# Interface edits in a minibinder against a Rap1a immunity protein domain

The target was a Rap1a immunity protein domain-containing protein from Methylocystis echinoides. Its binding site was formed by helices and neighbouring loops, and the binder was a helical minibinder of 89 residues. All structures and binding effects described here were computed, not measured, and may be mistaken.

Target sequence: MVTRRRSSLAFALATALILCSGEAFSEDVFNGNRMYNLCTTGKSNPAVKSHATTYVSGVLNTLQLVQSSKSFPKLVCLPDGVTYEQAVDIFCKYLEQNPEQRSKNSAILIVASLARAFPCPN

Starting binder: DILEELLEIREKFFKLLEKLAKAFKDGGDEKGLEKAEKEFEKLKERKDDLYEKFEKSGGDFGKPRMFYLIDGMIAMFRLFVSLFRRRRQ

Predicted starting complex, target first:
Amino acid sequence: MVTRRRSSLAFALATALILCSGEAFSEDVFNGNRMYNLCTTGKSNPAVKSHATTYVSGVLNTLQLVQSSKSFPKLVCLPDGVTYEQAVDIFCKYLEQNPEQRSKNSAILIVASLARAFPCPN
Amino acid sequence: DILEELLEIREKFFKLLEKLAKAFKDGGDEKGLEKAEKEFEKLKERKDDLYEKFEKSGGDFGKPRMFYLIDGMIAMFRLFVSLFRRRRQ
């Protein structure tokens, strides 16, 4: 996104290649609208809830590994005993309460919701 | 077969993340980040190829949970790269 204005030819070429490759928009899986659908369907379908939980755990496992580096600031500090299911419930509630943000990248929304709920001490 | 390959891809992602964390221990550099990003994109391409094969055989309803895990790892890795580059600005 940030590079859009600086390299219009390179941006256009990269965008065209992504669209032509047709893995499409795995972006659908990545944005908050897709995740919100998993949240709502998961209320009545445990398999779909498991898909949402597993996706969120992938985000959080990666974040926790990267945050262990002293070079990268800690964004989310999960207390002992917080489960991935609880984290998903918090994230889904955030999506419910903030429909105007659902088009954003899912990793941003997951981190934003959990950083608000579980901020890191200074 | 597909599951075995996904498990291998997941393991390689974890090893790559460990290398990335080590490379940034004392103030990382852009070269280390670009190298990690290239390796990560290769792993993503392998995952995308496997997903395409899976879709041709079954579609989303039977999608193995491992695809969701790896997609979450990919999403967070890309966010990390973006945040790192903004911090370096």
């Amino acid at each position: 996104m940030v590079t859009r204005r600086r390299s219009s030819l390179a941006f256009a070429l990269a965008t065209a290649l992504i669209l032509c490759s047709g893995e499409a928009f795995s972006e659908d899986v990545f944005n908050g609208n897709r995740m919100y659908n998993l949240c709502t369907t998961g209320k009545s379908n445990p398999a779909v809830k498991s898909h949402a939980t597993t996706y969120v755990s992938g985000v959080l496992n990666t974040l926790q590994l990267v945050q262990s580096s002293k070079s990268f600031p800690k964004l989310v500090c999960l207390p002992d005993g917080v489960t991935y299911e609880q984290a998903v419930d918090i994230f889904c509630k955030y999506l419910e309460q903030n429909p105007e943000q659902r088009s954003k990248n899912s990793a941003i929304l997951i981190v934003a919701s959990l950083a608000r709920a579980f901020p890191c001490p200074n | 077969d597909i599951l075995e390959e996904l498990l291998e891809i997941r393991e390689k992602f974890f090893k790559l993340l460990e290398k990335l964390a080590k490379a940034f221990k004392d103030g990382g550099d852009e070269k280390g980040l670009e190298k990690a990003e290239k390796e990560f994109e290769k792993l993503k391409e392998r995952k995308d190829d496997l997903y395409e094969k899976f879709e041709k055989s079954g579609g989303d309803f039977g999608k193995p949970r491992m695809f969701y895990l790896i997609d979450g790892m990919i999403a967070m890795f890309r966010l990390f790269v973006s945040l790192f580059r903004r911090r370096r600005q």

The site centred on the target helix running from S50 to S68, flanked by a loop around F30, a loop around F72 and a helical patch at A107, I108 and V111. The binder met it with helices 1 and 3. At each step, a script applied three edits to the running best, so no effect could be assigned to one edit alone.

## The target's central helix

In step 1, R65N/Y68W/M73S left the binder a weaker predicted binder. Binder N65 hydrogen-bonded to target S50, and W68 reached target F30 and L38 but lacked the tyrosine's hydrogen bond to H51. Binder S73 traded packing against target G58 for hydrogen bonds to that residue's backbone and to T62. The new contacts may not have repaid the loss of methionine's nonpolar bulk.

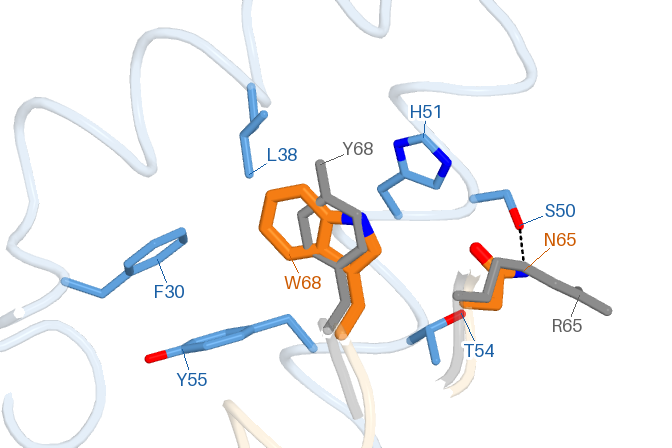
Binder edits Y68W and R65N near target F30, S50, H51 and Y55, with old side chains gray, new ones orange and target residues blue. Dashes in these pictures mark polar contacts in a single prediction; the discussion ignores those that don't recur across predictions.

In step 2, the model output for L17I/A21L/K25L was essentially unaltered binding. Binder I17 covered target T62 and L65 as leucine had, and L21 reached V66 and S69, but binder positions 24 and 25 lost their backbone hydrogen bonds to target S71. Gains and losses may have cancelled, and the starting design was retained.

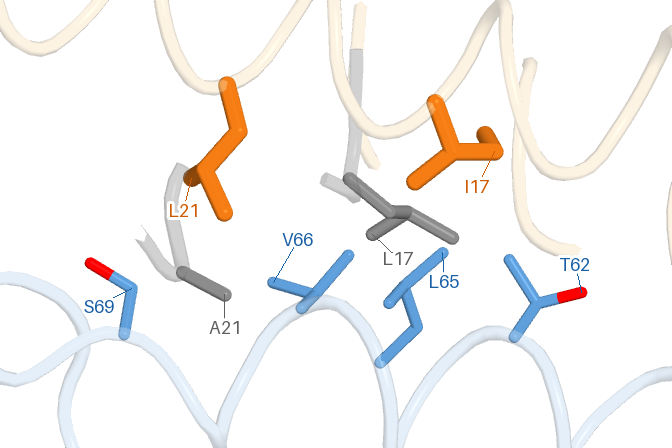
Binder edits L17I and A21L beside target T62, L65, V66 and S69.

Step 3 compared the running best with F14Y/A21K/K63T, and the better predicted binder was the variant. Binder A21 had only grazed the target. In a shifted pose, K21 lay along target L65, V66 and S69 and hydrogen-bonded to S68 and the L65 backbone. A long nonpolar stem with a polar tip plausibly suited this helix end, while binder Y14 and T63 made little contact. All three edits were carried forward.

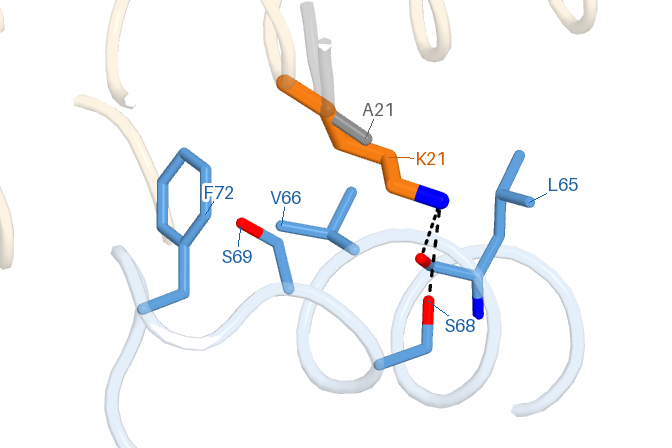
Binder edit A21K beside target L65, V66, S68 and S69.

If tested, L17I/R65K/R78P from step 4 would be expected to come out level with the running best. Binder I17 added target V66 to its contacts, K65 preserved arginine's hydrogen bond to S50, and P78 gave up packing against E27. That contact was perhaps dispensable, and the running best stood.

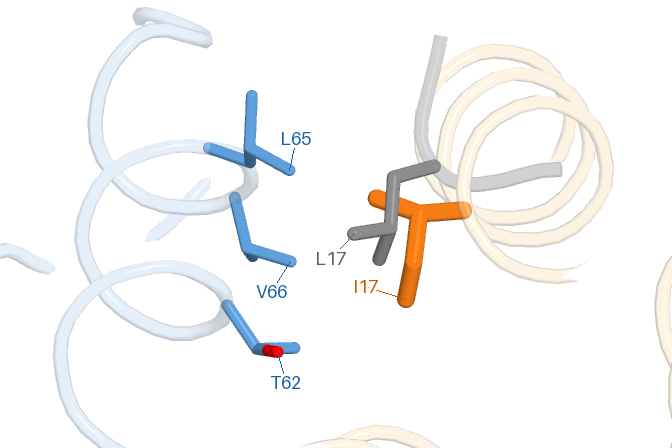
Binder edit L17I beside target T62, L65 and V66.

In step 5, L17K/R65A/M73V made the design a much weaker binder in the model. Binder K17 lost target T62, A65 could not hydrogen-bond to S50, and V73 still touched G58. Binder K21 also lost its hydrogen bonds. A charge at position 17, where leucine and isoleucine had both fitted, may have unsettled helix 1.

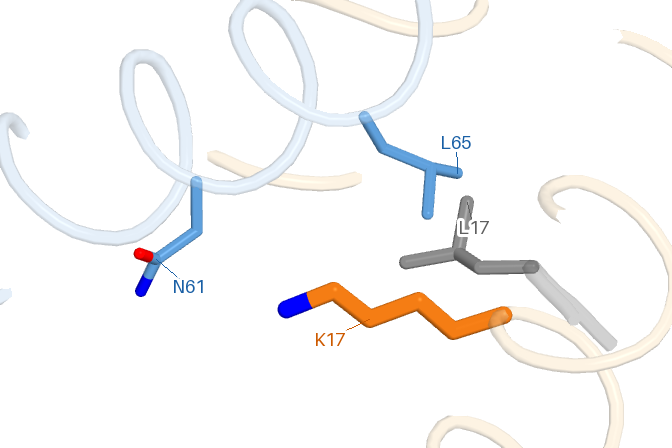
Binder edit L17K near target N61 and L65, with the old binder laid onto the new pose.

## Helix 3 and the flanking loops

For E18F/G72M/L79V in step 6, the model indicated severely impaired binding and gave no reliable pose. Binder G72 had sat close to target Y55, G58 and V59, so methionine may have lacked room. Valine might also have fallen short of target A107 and I108, which L79 had covered.

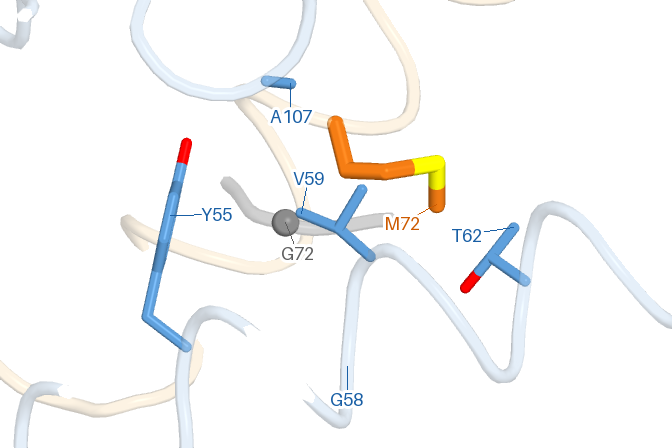
Binder edit G72M near target Y55, G58 and V59.

Between the running best and A75G/R78M/R87K in step 7, the predictions favored the running best. Binder M78 lost target E27, K87 lacked arginine's hydrogen bond to the S71 backbone, and L79 slipped off A107. Binder G75 made as little contact as alanine and may have loosened the helix.

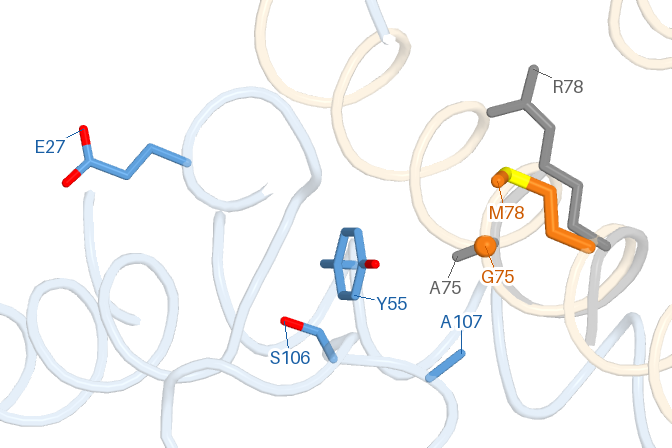
Binder edits R78M and A75G near target E27, Y55 and A107.

The step 8 variant, F24Y/A75H/R78I, was expected to fall behind the running best. Binder Y24 added target S71 to its contact with F72, H75 reached N105, and I78 lost E27. Binder Y51 gained contacts around target F30, but L17 and K21 lost part of their hold on the central helix, possibly the greater cost.

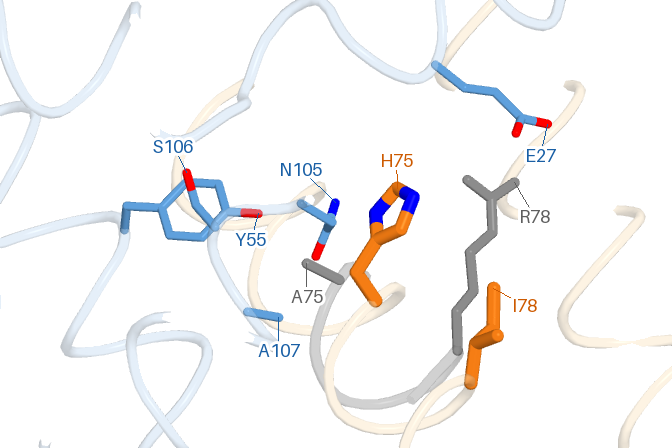
Binder edits A75H and R78I near target E27, Y55 and N105.

In step 9, F24L/Y68I/G72N produced a far weaker predicted binder that could not be placed with confidence. The edits removed the binder rings that had rested on target F72 and on F30, H51, T54 and Y55. They also put a side chain at position 72 again, where crowding was a possible cause.

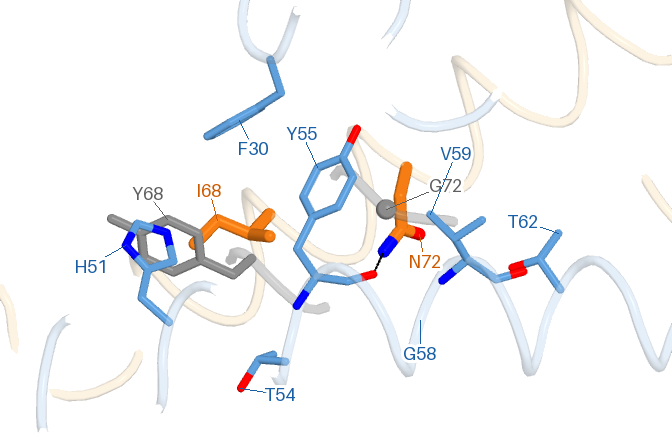
Binder edits Y68I and G72N near target F30, H51, Y55 and G58.

The computed result for F80G/L83Y/R87D in step 10 was impaired binding. Binder G80 gave up the phenylalanine's packing against target L63, V66 and F72, and D87 lost the hydrogen bond to S71. Binder Y83 gained target F72 and P73, which apparently did not make up for the uncovered hydrophobic patch.

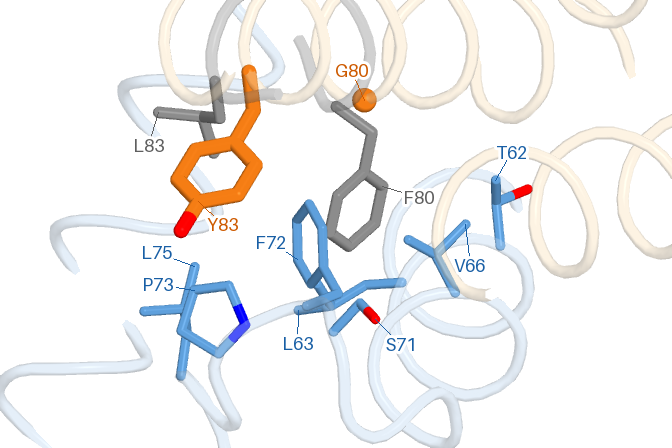
Binder edits F80G and L83Y near target L63, V66, F72 and P73.

In step 11, of the running best and F61E/L69K/A75D, the variant was predicted to bind better. Where binder A75 had scarcely touched the target, D75 packed against V29 and Y55 and hydrogen-bonded to Y55 and the F30 backbone. A short carboxylate is well suited to accepting such bonds and may explain the gain. Binder K69 kept leucine's contacts with target T54, S57 and G58, and E61 stayed off the interface. This variant became the running best.

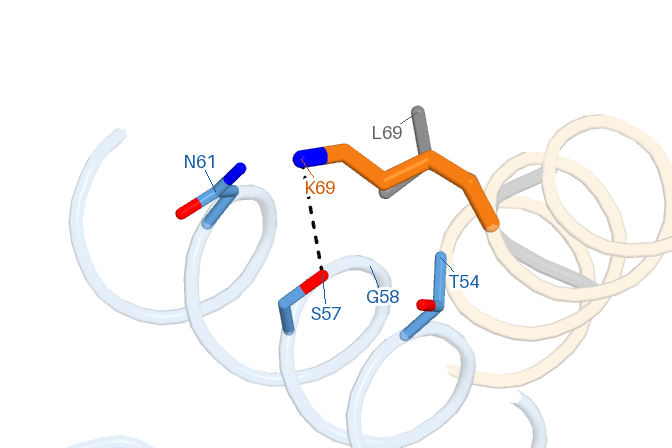
Binder edit L69K beside target T54, S57 and G58.

## The hydrophobic patch and the F30 loop

On testing, E55K/F67Y/F80N from step 12 should, by prediction, trail the running best. Binder positions 55 and 67 had no lasting target contact before or after. Binder N80 kept target V66 and F72 but lost T62 and L63, and D75 lost its bond to F30. As in step 10, this patch seemed to need a large nonpolar side chain.

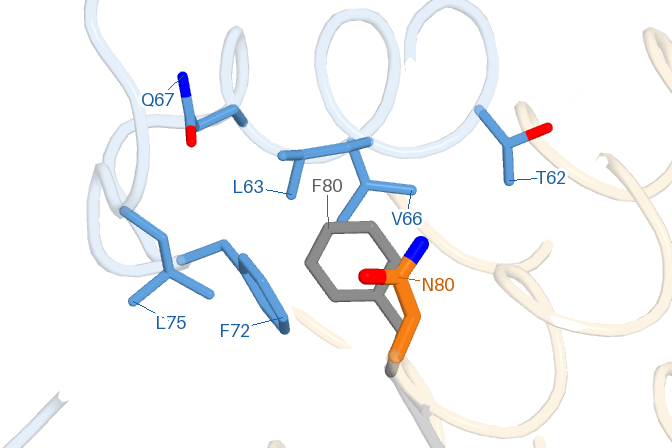
Binder edit F80N near target T62, L63, V66 and F72.

In step 13, Y68S/D75W/M76V left a far weaker binder in the model, with no dependable pose. The edits removed the binder's ring at 68, its carboxylate at 75 and the methionine that had reached target V59, T62, L63 and V111. Any of these losses could have contributed.

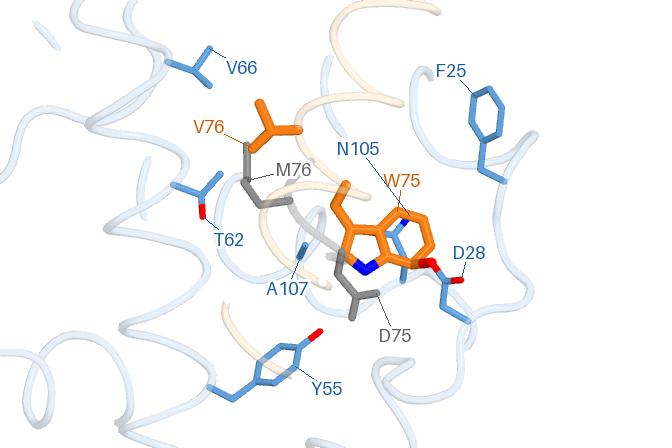
Binder edits D75W and M76V near target D28, Y55, T62 and A107.

Model output for Y68H/D75V/R86S in step 14 showed greatly impaired binding. Binder H68 hydrogen-bonded to target H51 but no longer covered F30. Binder V75 touched only target A107 and could not replace aspartate's hydrogen bonds, while S86, like arginine, made no stable contact. Releasing the F30 loop at both 68 and 75 was a plausible cause.

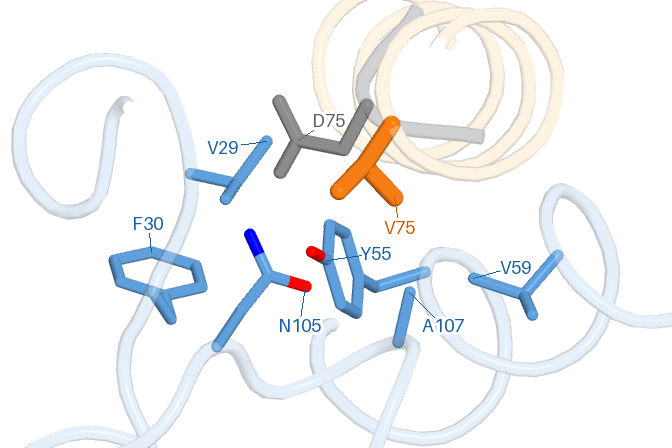
Binder edit D75V near target V29, F30, Y55 and A107.

Set against F24Q/M73L/L79K in step 15, the running best was the better predicted binder. Binder Q24 lost target V66 and F72, while L73 still met G58. Binder K79 formed a salt bridge with target D28 and touched N105 and I108, but left A107. The charge pair may have been worth less than the lost nonpolar packing.

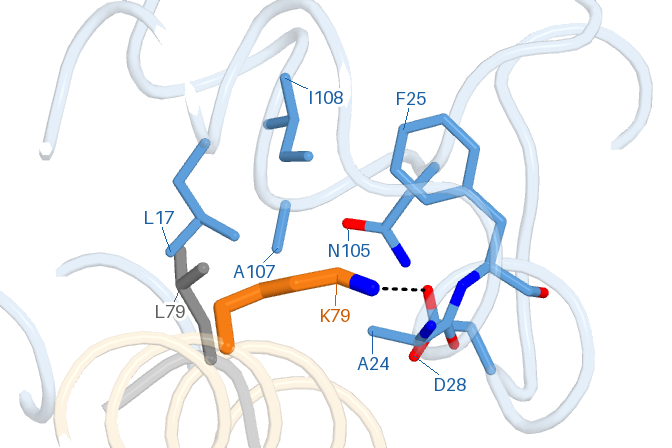
Binder edit L79K near target D28, N105, A107 and I108.

The step 16 variant, K25Q/D26E/D75Y, was forecast to finish behind the running best. Binder Y75 kept the bond to the target F30 backbone and packed against F30 and N105, but lost V29 and Y55. Binder Q25 touched target S69, E26 stayed clear, and K21 lost its bond to L65.

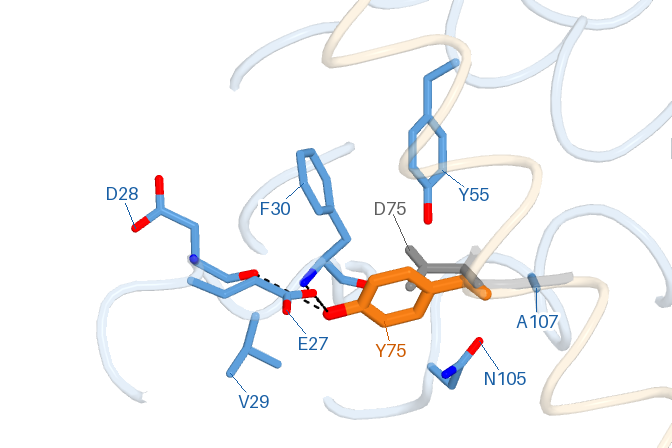
Binder edit D75Y near target V29, F30, Y55 and N105.

In step 17, R65Y/D75Y/R78Q gave a weaker predicted binder. Binder Y65 exchanged the hydrogen bond to target S50 for packing against S50 and H51, and Q78 lost arginine's bond to the E27 backbone. Binder Y75 made the same trade as before, suggesting that the ring fitted beside target V29 and Y55 less well than aspartate.

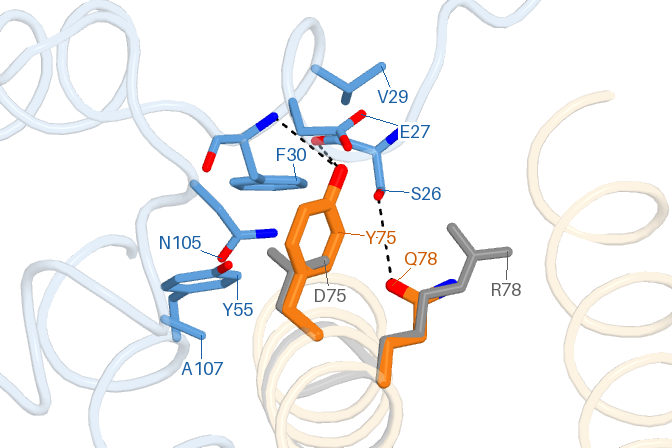
Binder edits D75Y and R78Q near target E27, V29, F30 and Y55.

## The complete interface

The overall best was the step 11 design, carrying F14Y/A21K/F61E/K63T/L69K/A75D. It was predicted to bind better than the start, and its interface was modelled with confidence.

Final binder: DILEELLEIREKFYKLLEKLKKAFKDGGDEKGLEKAEKEFEKLKERKDDLYEKFEKSGGDEGTPRMFYKIDGMIDMFRLFVSLFRRRRQ

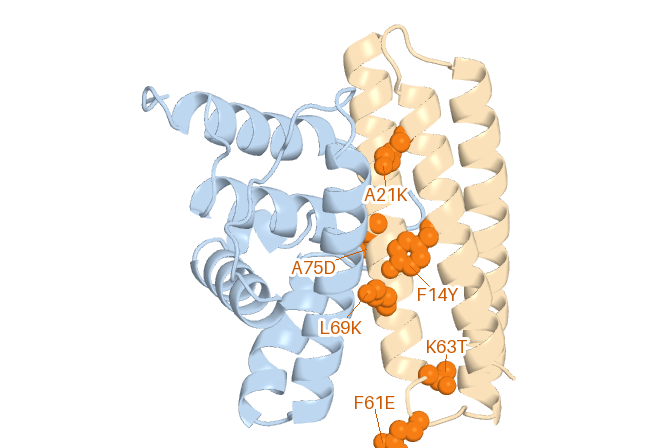
The final complex, with the target pale blue, the binder pale orange and side chains that differ from the start as orange spheres.

The predictions favored a nonpolar core with polar contacts at its edges. In the core, binder M76 and F80 covered target V59, T62, L63, V66, F72 and V111, supported by phenylalanine at 24, leucine or isoleucine at 17, and leucine at 79 against target A107 and I108. Along the central helix, the favored binder had tyrosine at 68, glycine at 72 and methionine at 73. At the edges, it had lysine at 21 for target L65 and S68, aspartate at 75 for Y55 and the F30 backbone, and arginine or lysine at 65 for S50.

With the caveat that every edit came in a group, the predictions argued against adding a side chain at binder position 72, shrinking 68, 76 or 80, placing charge at 17 or 79, and replacing D75 with a nonpolar or aromatic residue.